# Minibinder mutations against an MBL fold metallo-hydrolase

The target is an MBL fold metallo-hydrolase from an Acidobacteriota bacterium, possibly one domain of a larger protein. Its binding site is a largely hydrophobic patch of strands, bordered by short helical segments and loops that carry aspartates.

Target sequence: MNIVVHENTAAQMSRETCEPVTNCDAFKADNAKYLPQTTFADRMTLFGGPDAIDLYYFGRGHTDGDTWIVFRGARTLHTGDMFARKGLPFLDVANGNGSALEFGETLRKAVAGIPDVDIIIPGHNDETLVWDDLVNYSTFYNGIVDAAKAGQAAGQSVEDVVGGYSVPVQLRDFAAEPGRLQSVVQYVFDGQ

Starting binder, 64 residues: MSSSRRTARPYTQSDGARVFVERVSNTELIVWVYAPDGIVRVRRLRSTEDGSAISAELLRVRRR

Modelled complex:
């Protein structure tokens, strides 16, 4: 079995010290043989032709190794935790080196850089999404980052931004869950 | 002991291929492609729940 990870993920798995909390302890001693032997930086293709599976990295988001998986012959994108539902993501800033600030641009790069997708299989969600849902997700997430930046520049508190935020009507399929909204706004204020 | 679960009903691509995605668990997808030429292509993706570590496999498909 050949395990593939982004090179940043491989670096996390092979750290000498696993603090704060990481899973690199799982790969120490006799288990070092399970460290991934295949890594990629920007893009990699497994197999070929109609059988191809494309792996993409467009920057930090949920973690610093976020991997977009395309089944080329099936015109299907699997998004994992980067896009699990029509709502705000969990961003693993502390342990996975994720970034609220960078994720907005990561989404723009994914929308621009991934061709030929009809169907999206999200992480942890039985709902099948379509390509336009990802486009709208990018707009939704970036709109929240923009609102946080504007509020900070205006001297608002995180609570003021969160309390005043409303999802635009054209994006009302998307939910700005209060706890996740507060986390994203706080990360933006903190420059993370 | 996760149970097998089907994604939504199969869809037809513009070239006539029919696609069926089976979510076996949060860590396993099987993707079936029935091409217009009668060839069936099957892929298994295994991953961590967050998608960070990936293993993919071509499943052998006998003649259709």
């Amino acid at each position: 079995m050949n395990i593939v990870v982004h090179e940043n993920t491989a670096a996390q798995m092979s750290r000498e010290t696993c603090e704060p909390v990481t899973n690199c302890d799982a790969f120490k001693a006799d288990n070092a043989k399970y460290l991934p032997q295949t890594t990629f930086a920007d893009r990699m293709t497994l197999f070929g032709g109609p059988d191809a599976i494309d792996l993409y990295y467009f920057g930090r988001g949920h973690t610093d190794g976020d991997t977009w998986i395309v089944f080329r012959g099936a015109r299907t994108l699997h998004t994992g935790d980067m896009f699990a539902r029509k709502g705000l993501p969990f961003l693993d800033v502390a342990n996975g080196n994720g970034s609220a600030l960078e994720f907005g641009e990561t989404l723009r790069k994914a929308v621009a850089g991934i061709p030929d997708v009809d169907i999206i299989i999200p992480g942890h969600n039985d709902e099948t999404l379509v390509w336009d849902d990802l486009v709208n997700y990018s707009t939704f997430y970036n709109g929240i980052v923009d609102a946080a930046k504007a509020g900070q520049a205006a001297g608002q508190s995180v609570e003021d931004v969160v309390g005043g935020y409303s999802v635009p009507v054209q994006l009302r399929d998307f939910a700005a869950e209060p706890g996740r909204l507060q986390s994203v706004v706080q990360y933006v204020f903190d420059g993370q | 002991m996760s149970s097998s679960r089907r994604t939504a009903r199969p869809y037809t691509q513009s070239d006539g291929a029919r696609v069926f995605v089976e979510r076996v668990s949060n860590t396993e997808l099987i993707v079936w492609v029935y091409a217009p030429d009668g060839i069936v292509r099957v892929r298994r993706l295994r991953s961590t729940e967050d998608g960070s570590a990936i293993s993919a496999e071509l499943l052998r498909v006998r003649r259709r």

At the start, the binder's strands cover target F47, I69, F71 and I121, while its arginines pair with target D51 and D126. All structures here, and all gains, losses and ties, are computed rather than measured. Mutations always refer to the binder, and each variant is built on and compared with the best design so far.

1. According to the prediction, R23W+L45Q+S55D makes the binder far worse at holding the target. Before, R23 hydrogen-bonds to the backbone of target P122 and N125, L45 rests on target I69 and F71, and S55 meets target M1. The variant cannot be placed reliably. A polar glutamine on the hydrophobic patch is one plausible cost, but the three effects cannot be separated.

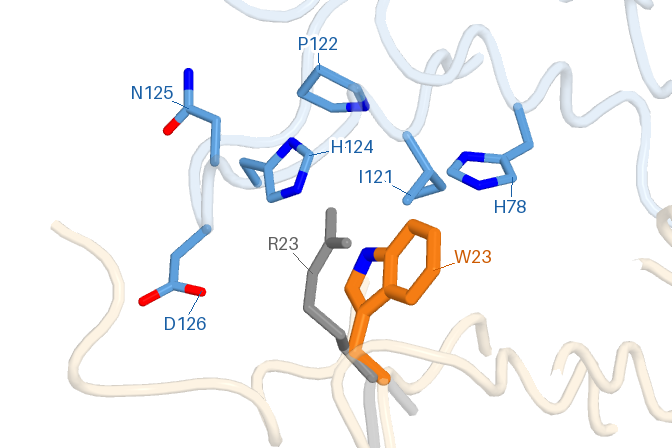
R23W laid onto the earlier pose, with the old side chain gray, the new one orange and target residues, including P122, N125 and D126, blue. Only one of the repeated predictions is pictured each time, with dashes for its possible hydrogen bonds; the text counts only contacts that most of the models share.

2. Carrying V19F, the binder is predicted to interact more weakly than the starting design does. V19, in strand 3, sits against target A74. With phenylalanine the model finds no dependable arrangement, perhaps because the ring is too large for that spot.

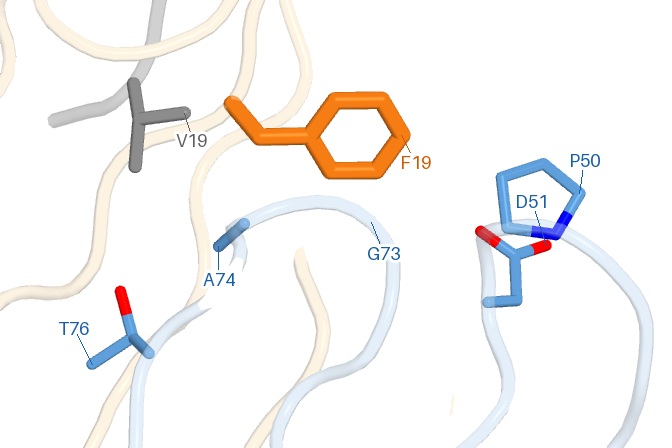
V19F beside target P50, G73 and A74.

3. With A56G introduced, the computed affinity falls. A56, in strand 6, lies against target F47, and the variant's placement is uncertain. Glycine removes the methyl group and makes a strand more flexible, and either could account for the loss.

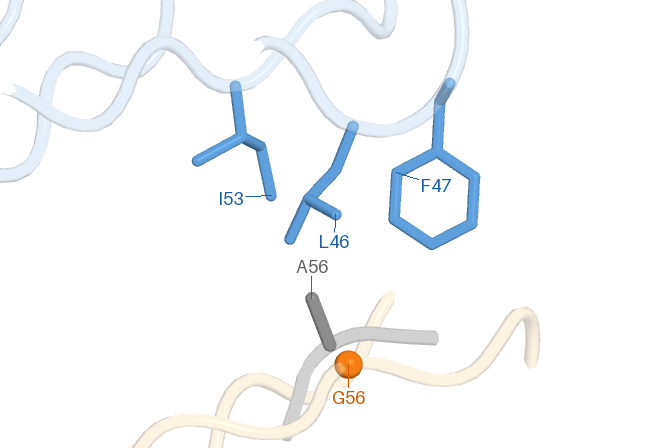
A56G with target L46, F47 and I53.

4. As a result of A8N+Y11V+S52T, a large amount of predicted affinity is gained. In strand 2, Y11 hydrogen-bonds to target T76 and the A74 backbone and touches target I119, whereas V11 nestles against target A74 and R75. Loop residue T52 gains contact with target T63, N8 has no steady partner, and binder A17 and V19 now reach target P50. The sheet may seat better, though no single mutation can be credited. All three are carried forward.

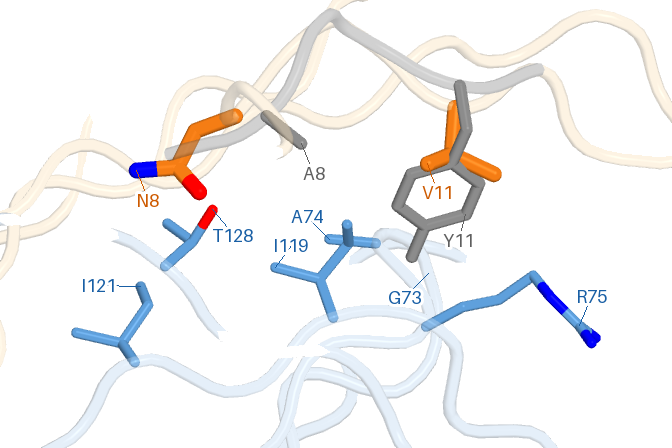
Y11V and A8N near target A74, R75, I119 and T128, with the old binder laid onto the new pose.

5. Given V31A+R41D+A53D, the model expects greatly diminished binding. Beforehand, V31 covers target F71, R41 forms a salt bridge with target D51, and A53 grazes the target's N-terminal strand. No trustworthy complex emerges. Less hydrophobic cover and an acid facing target D51 are both likely penalties.

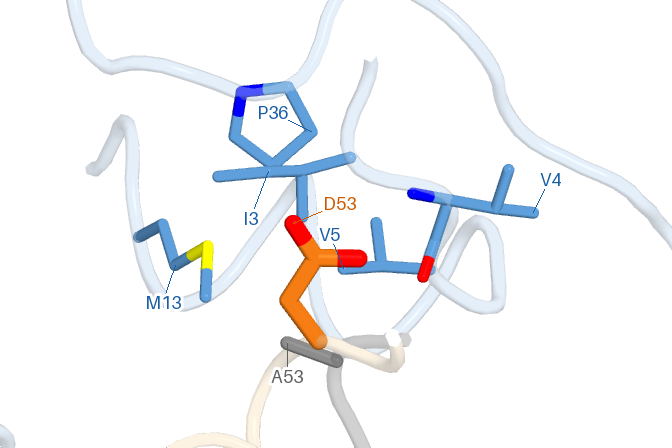
A53D laid onto the earlier pose, near target I3, V4, V5 and M13.

6. L29Y is predicted to make the binder worse at holding the target. In strand 4, leucine contacts target F71 and H78, while tyrosine contacts target H78 and I121. Binder R23 also loses its hold on target I121 and G123. The larger ring may crowd R23 while giving up useful contact with target F71.

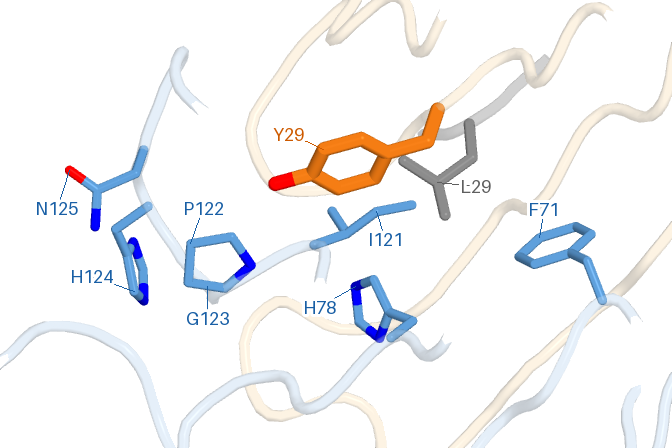
L29Y among target F71, H78 and I121.

7. Carrying V21Y+A56D+E57L, the binder forms a far weaker modelled interaction than the best design so far. The original residues meet target F71 and I121 (V21), F47 (A56) and M1 (E57). The variant has no reliable position on the target. Extra bulk at 21 or a charge against target F47 could be responsible.

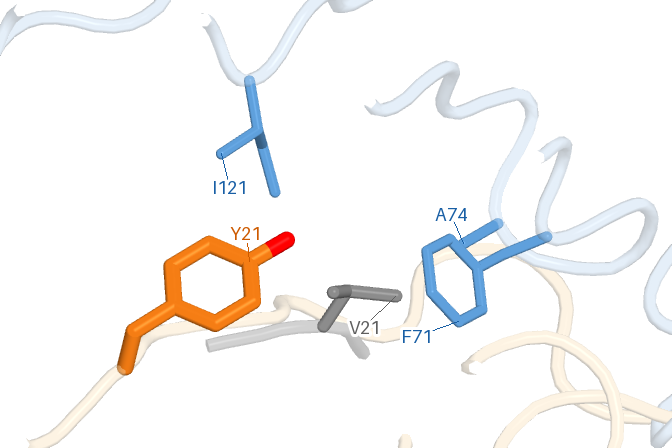
V21Y laid onto the earlier pose, with target F71, A74 and I121.

8. With A53W introduced, predicted affinity drops. The loop alanine only brushes the target, whereas tryptophan lies on target I3 and V5. Binder E49 gains a backbone hydrogen bond with target D81, but the two negative charges also come close, which may outweigh the added contact.

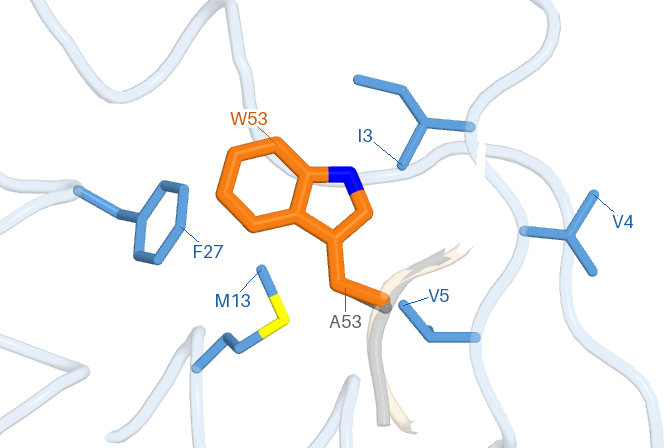
A53W beside target I3, V5 and M13.

9. As a result of N8F, computed affinity is gained. Where the strand 1 asparagine has no lasting contact, phenylalanine lies across target I119, I121 and T128. Nearby, binder R6 gains hydrogen bonds to target T128 and the D126 backbone. Covering the two isoleucines with a nonpolar ring probably drives the improvement, and N8F is kept.

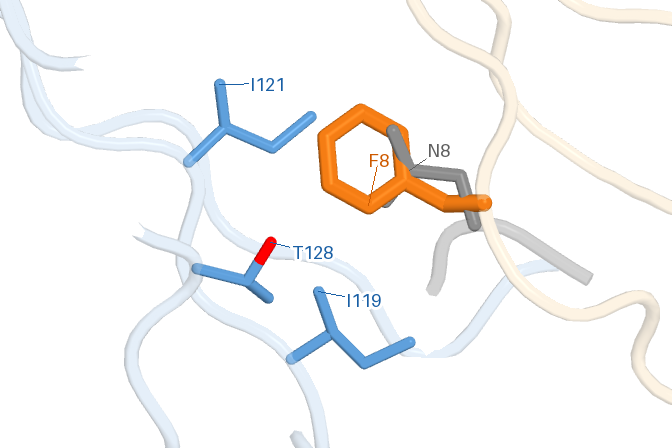
N8F with target I119, I121 and T128.

10. Given S3F, the model expects essentially unaltered binding. In the N-terminal loop, serine skims target D126 and phenylalanine leans on it more fully. A nonpolar ring presumably gains little from an aspartate, and S3 stays.

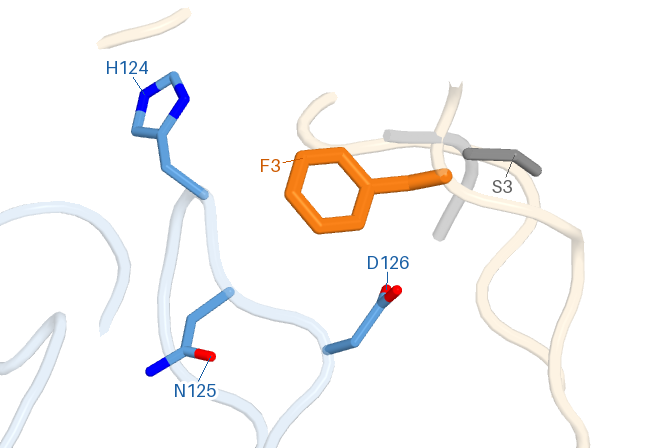
S3F near target H124, N125 and D126.

11. According to the prediction, D50V+A56S+E57R leaves the binder much worse at holding the target. D50 and E57 make only glancing contacts beforehand, while A56 sits on target F47. The new complex is too uncertain to read. The loss fits a preference for alanine at 56, although the other mutations may contribute.

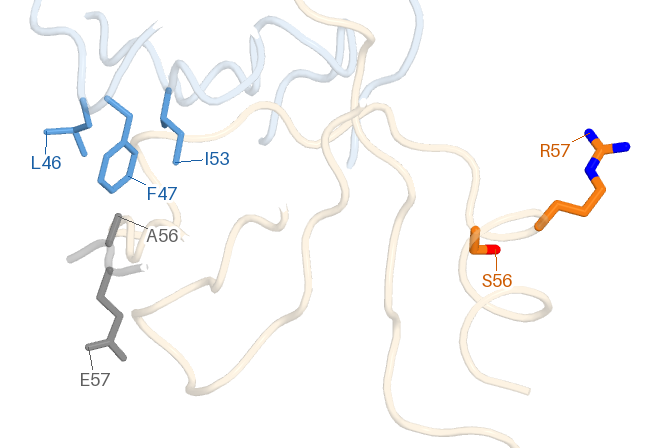
A56S and E57R laid onto the earlier pose, near target L46, F47 and I53.

12. Carrying R6K, the binder forms a stronger predicted interaction than the best design so far. Lysine, in strand 1, keeps the hydrogen bond to target T128 but drops the one to the backbone of target D126. Binder S3 gains a bond to the backbone of target N125, and T52 leaves target T63. This exchange does not clearly explain the gain. R6K is carried forward.

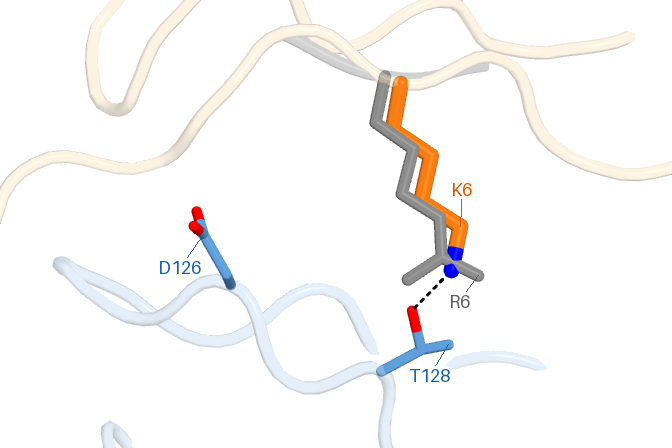
R6K beside target D126 and T128.

13. With E49Y introduced, modelled affinity falls sharply. Either side chain at this loop position hardly reaches target D81 and H124, so local contacts explain little. The binder shifts, however, and S3 and S4 lose their hydrogen bonds to target N125 and D126, suggesting an indirect cost.

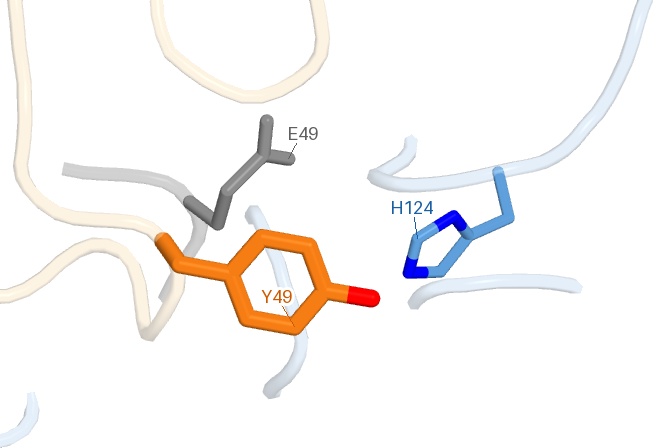
E49Y near target H124.

14. As a result of L29V+V33I+R41I, much predicted affinity is lost. V29 keeps target F71 but no longer reaches target H78, and I33 meets target P50 and D51 just as valine does. In strand 5, I41 gives up the salt bridge to target D51. The lost charge pair and shorter reach at 29 are plausible causes, though neither is isolated.

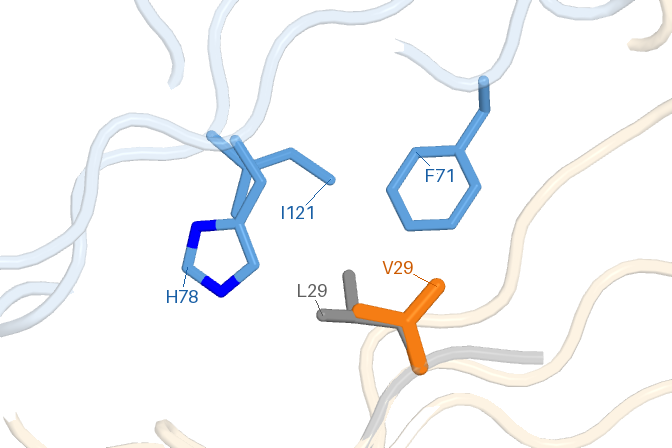
L29V with target F71, H78 and I121.

15. Given F8S+Q13R+R43L, the model expects severely diminished binding. S8 retains only target I119 of the ring's three partners. R13 stays against target P50 and G73 without glutamine's hydrogen bond to the G73 backbone, and L43 touches target F47 and D51 without a salt bridge. Each position sheds an interaction, so the cost may be shared.

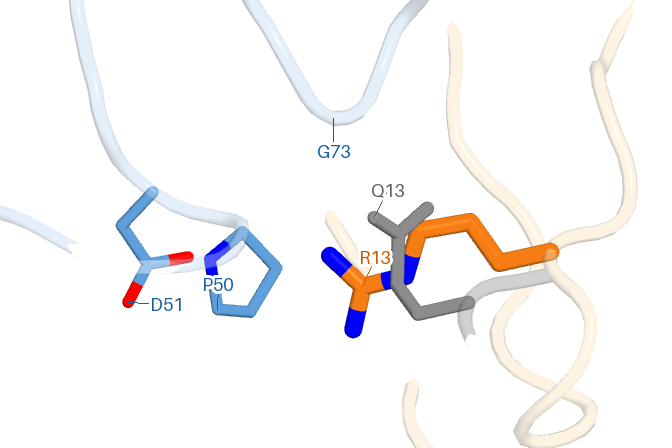
Q13R beside target P50, D51 and G73.

16. G51N is predicted to make the binder far worse at holding the target. This loop glycine scarcely contacts target T67, and the variant finds no convincing placement. The contacts offer no explanation, but the loop may need glycine's small size or unusual backbone angles.

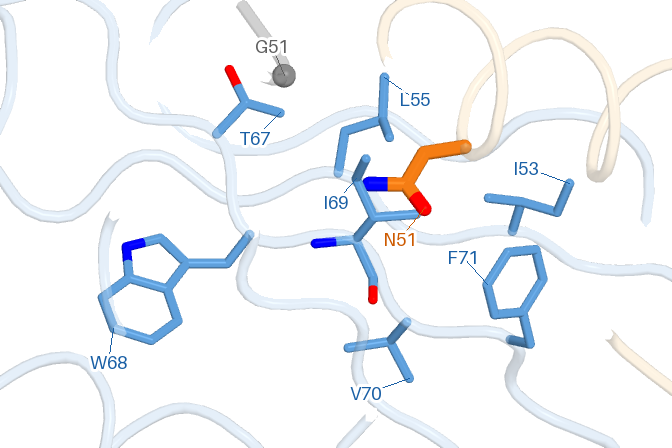
G51N laid onto the earlier pose, near target L55, T67 and I69.

17. Carrying F8Y, the binder forms a computed interaction that roughly matches that of the best design so far. Both rings cover target I119, I121 and T128, while hydrogen bonds and a salt bridge around target D126 are reshuffled. The hydroxyl appears to add no net benefit, and F8 stays.

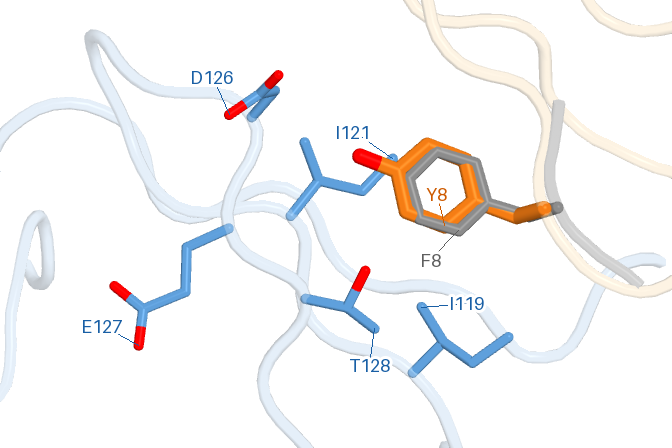
F8Y with target I119, I121, D126 and T128.

The best design overall is variant 12, which carries R6K+A8F+Y11V+S52T relative to the start. It is predicted to bind far better than the starting design, and its interface is modelled with confidence.

Final sequence: MSSSRKTFRPVTQSDGARVFVERVSNTELIVWVYAPDGIVRVRRLRSTEDGTAISAELLRVRRR

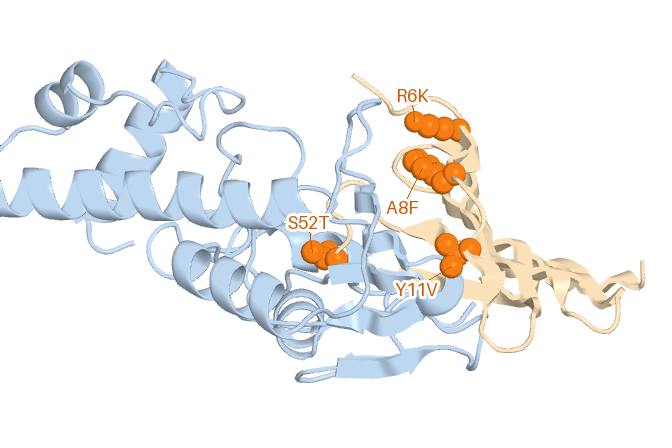
The final complex, with the target pale blue, the binder pale orange and side chains that differ from the start as orange spheres.

The predictions favor a binder that lays modest aliphatic side chains on the target's hydrophobic strands. V21, L29, V31 and L45 surround target F71, A56 meets target F47, and I54 covers target L55, T67 and I69 while pairing its backbone with target V4. An aromatic ring at position 8, phenylalanine or tyrosine, suits target I119 and I121. Valine at 11 fits beside target A74 and R75, though its support comes only from a combined change.

At the rim, the favored side chains are polar: R41 and R43 at target D51, Q13 at the backbone of target G73, lysine at 6 for target T128, and S3, S4, R23 and N26 along the target's H124–D126 loop. The predictions argue against large rings at 19, 29, 49 and 53, against replacing G51 or A56, and, less directly, against putting polar groups on the hydrophobic patch or removing the arginines that face target D51.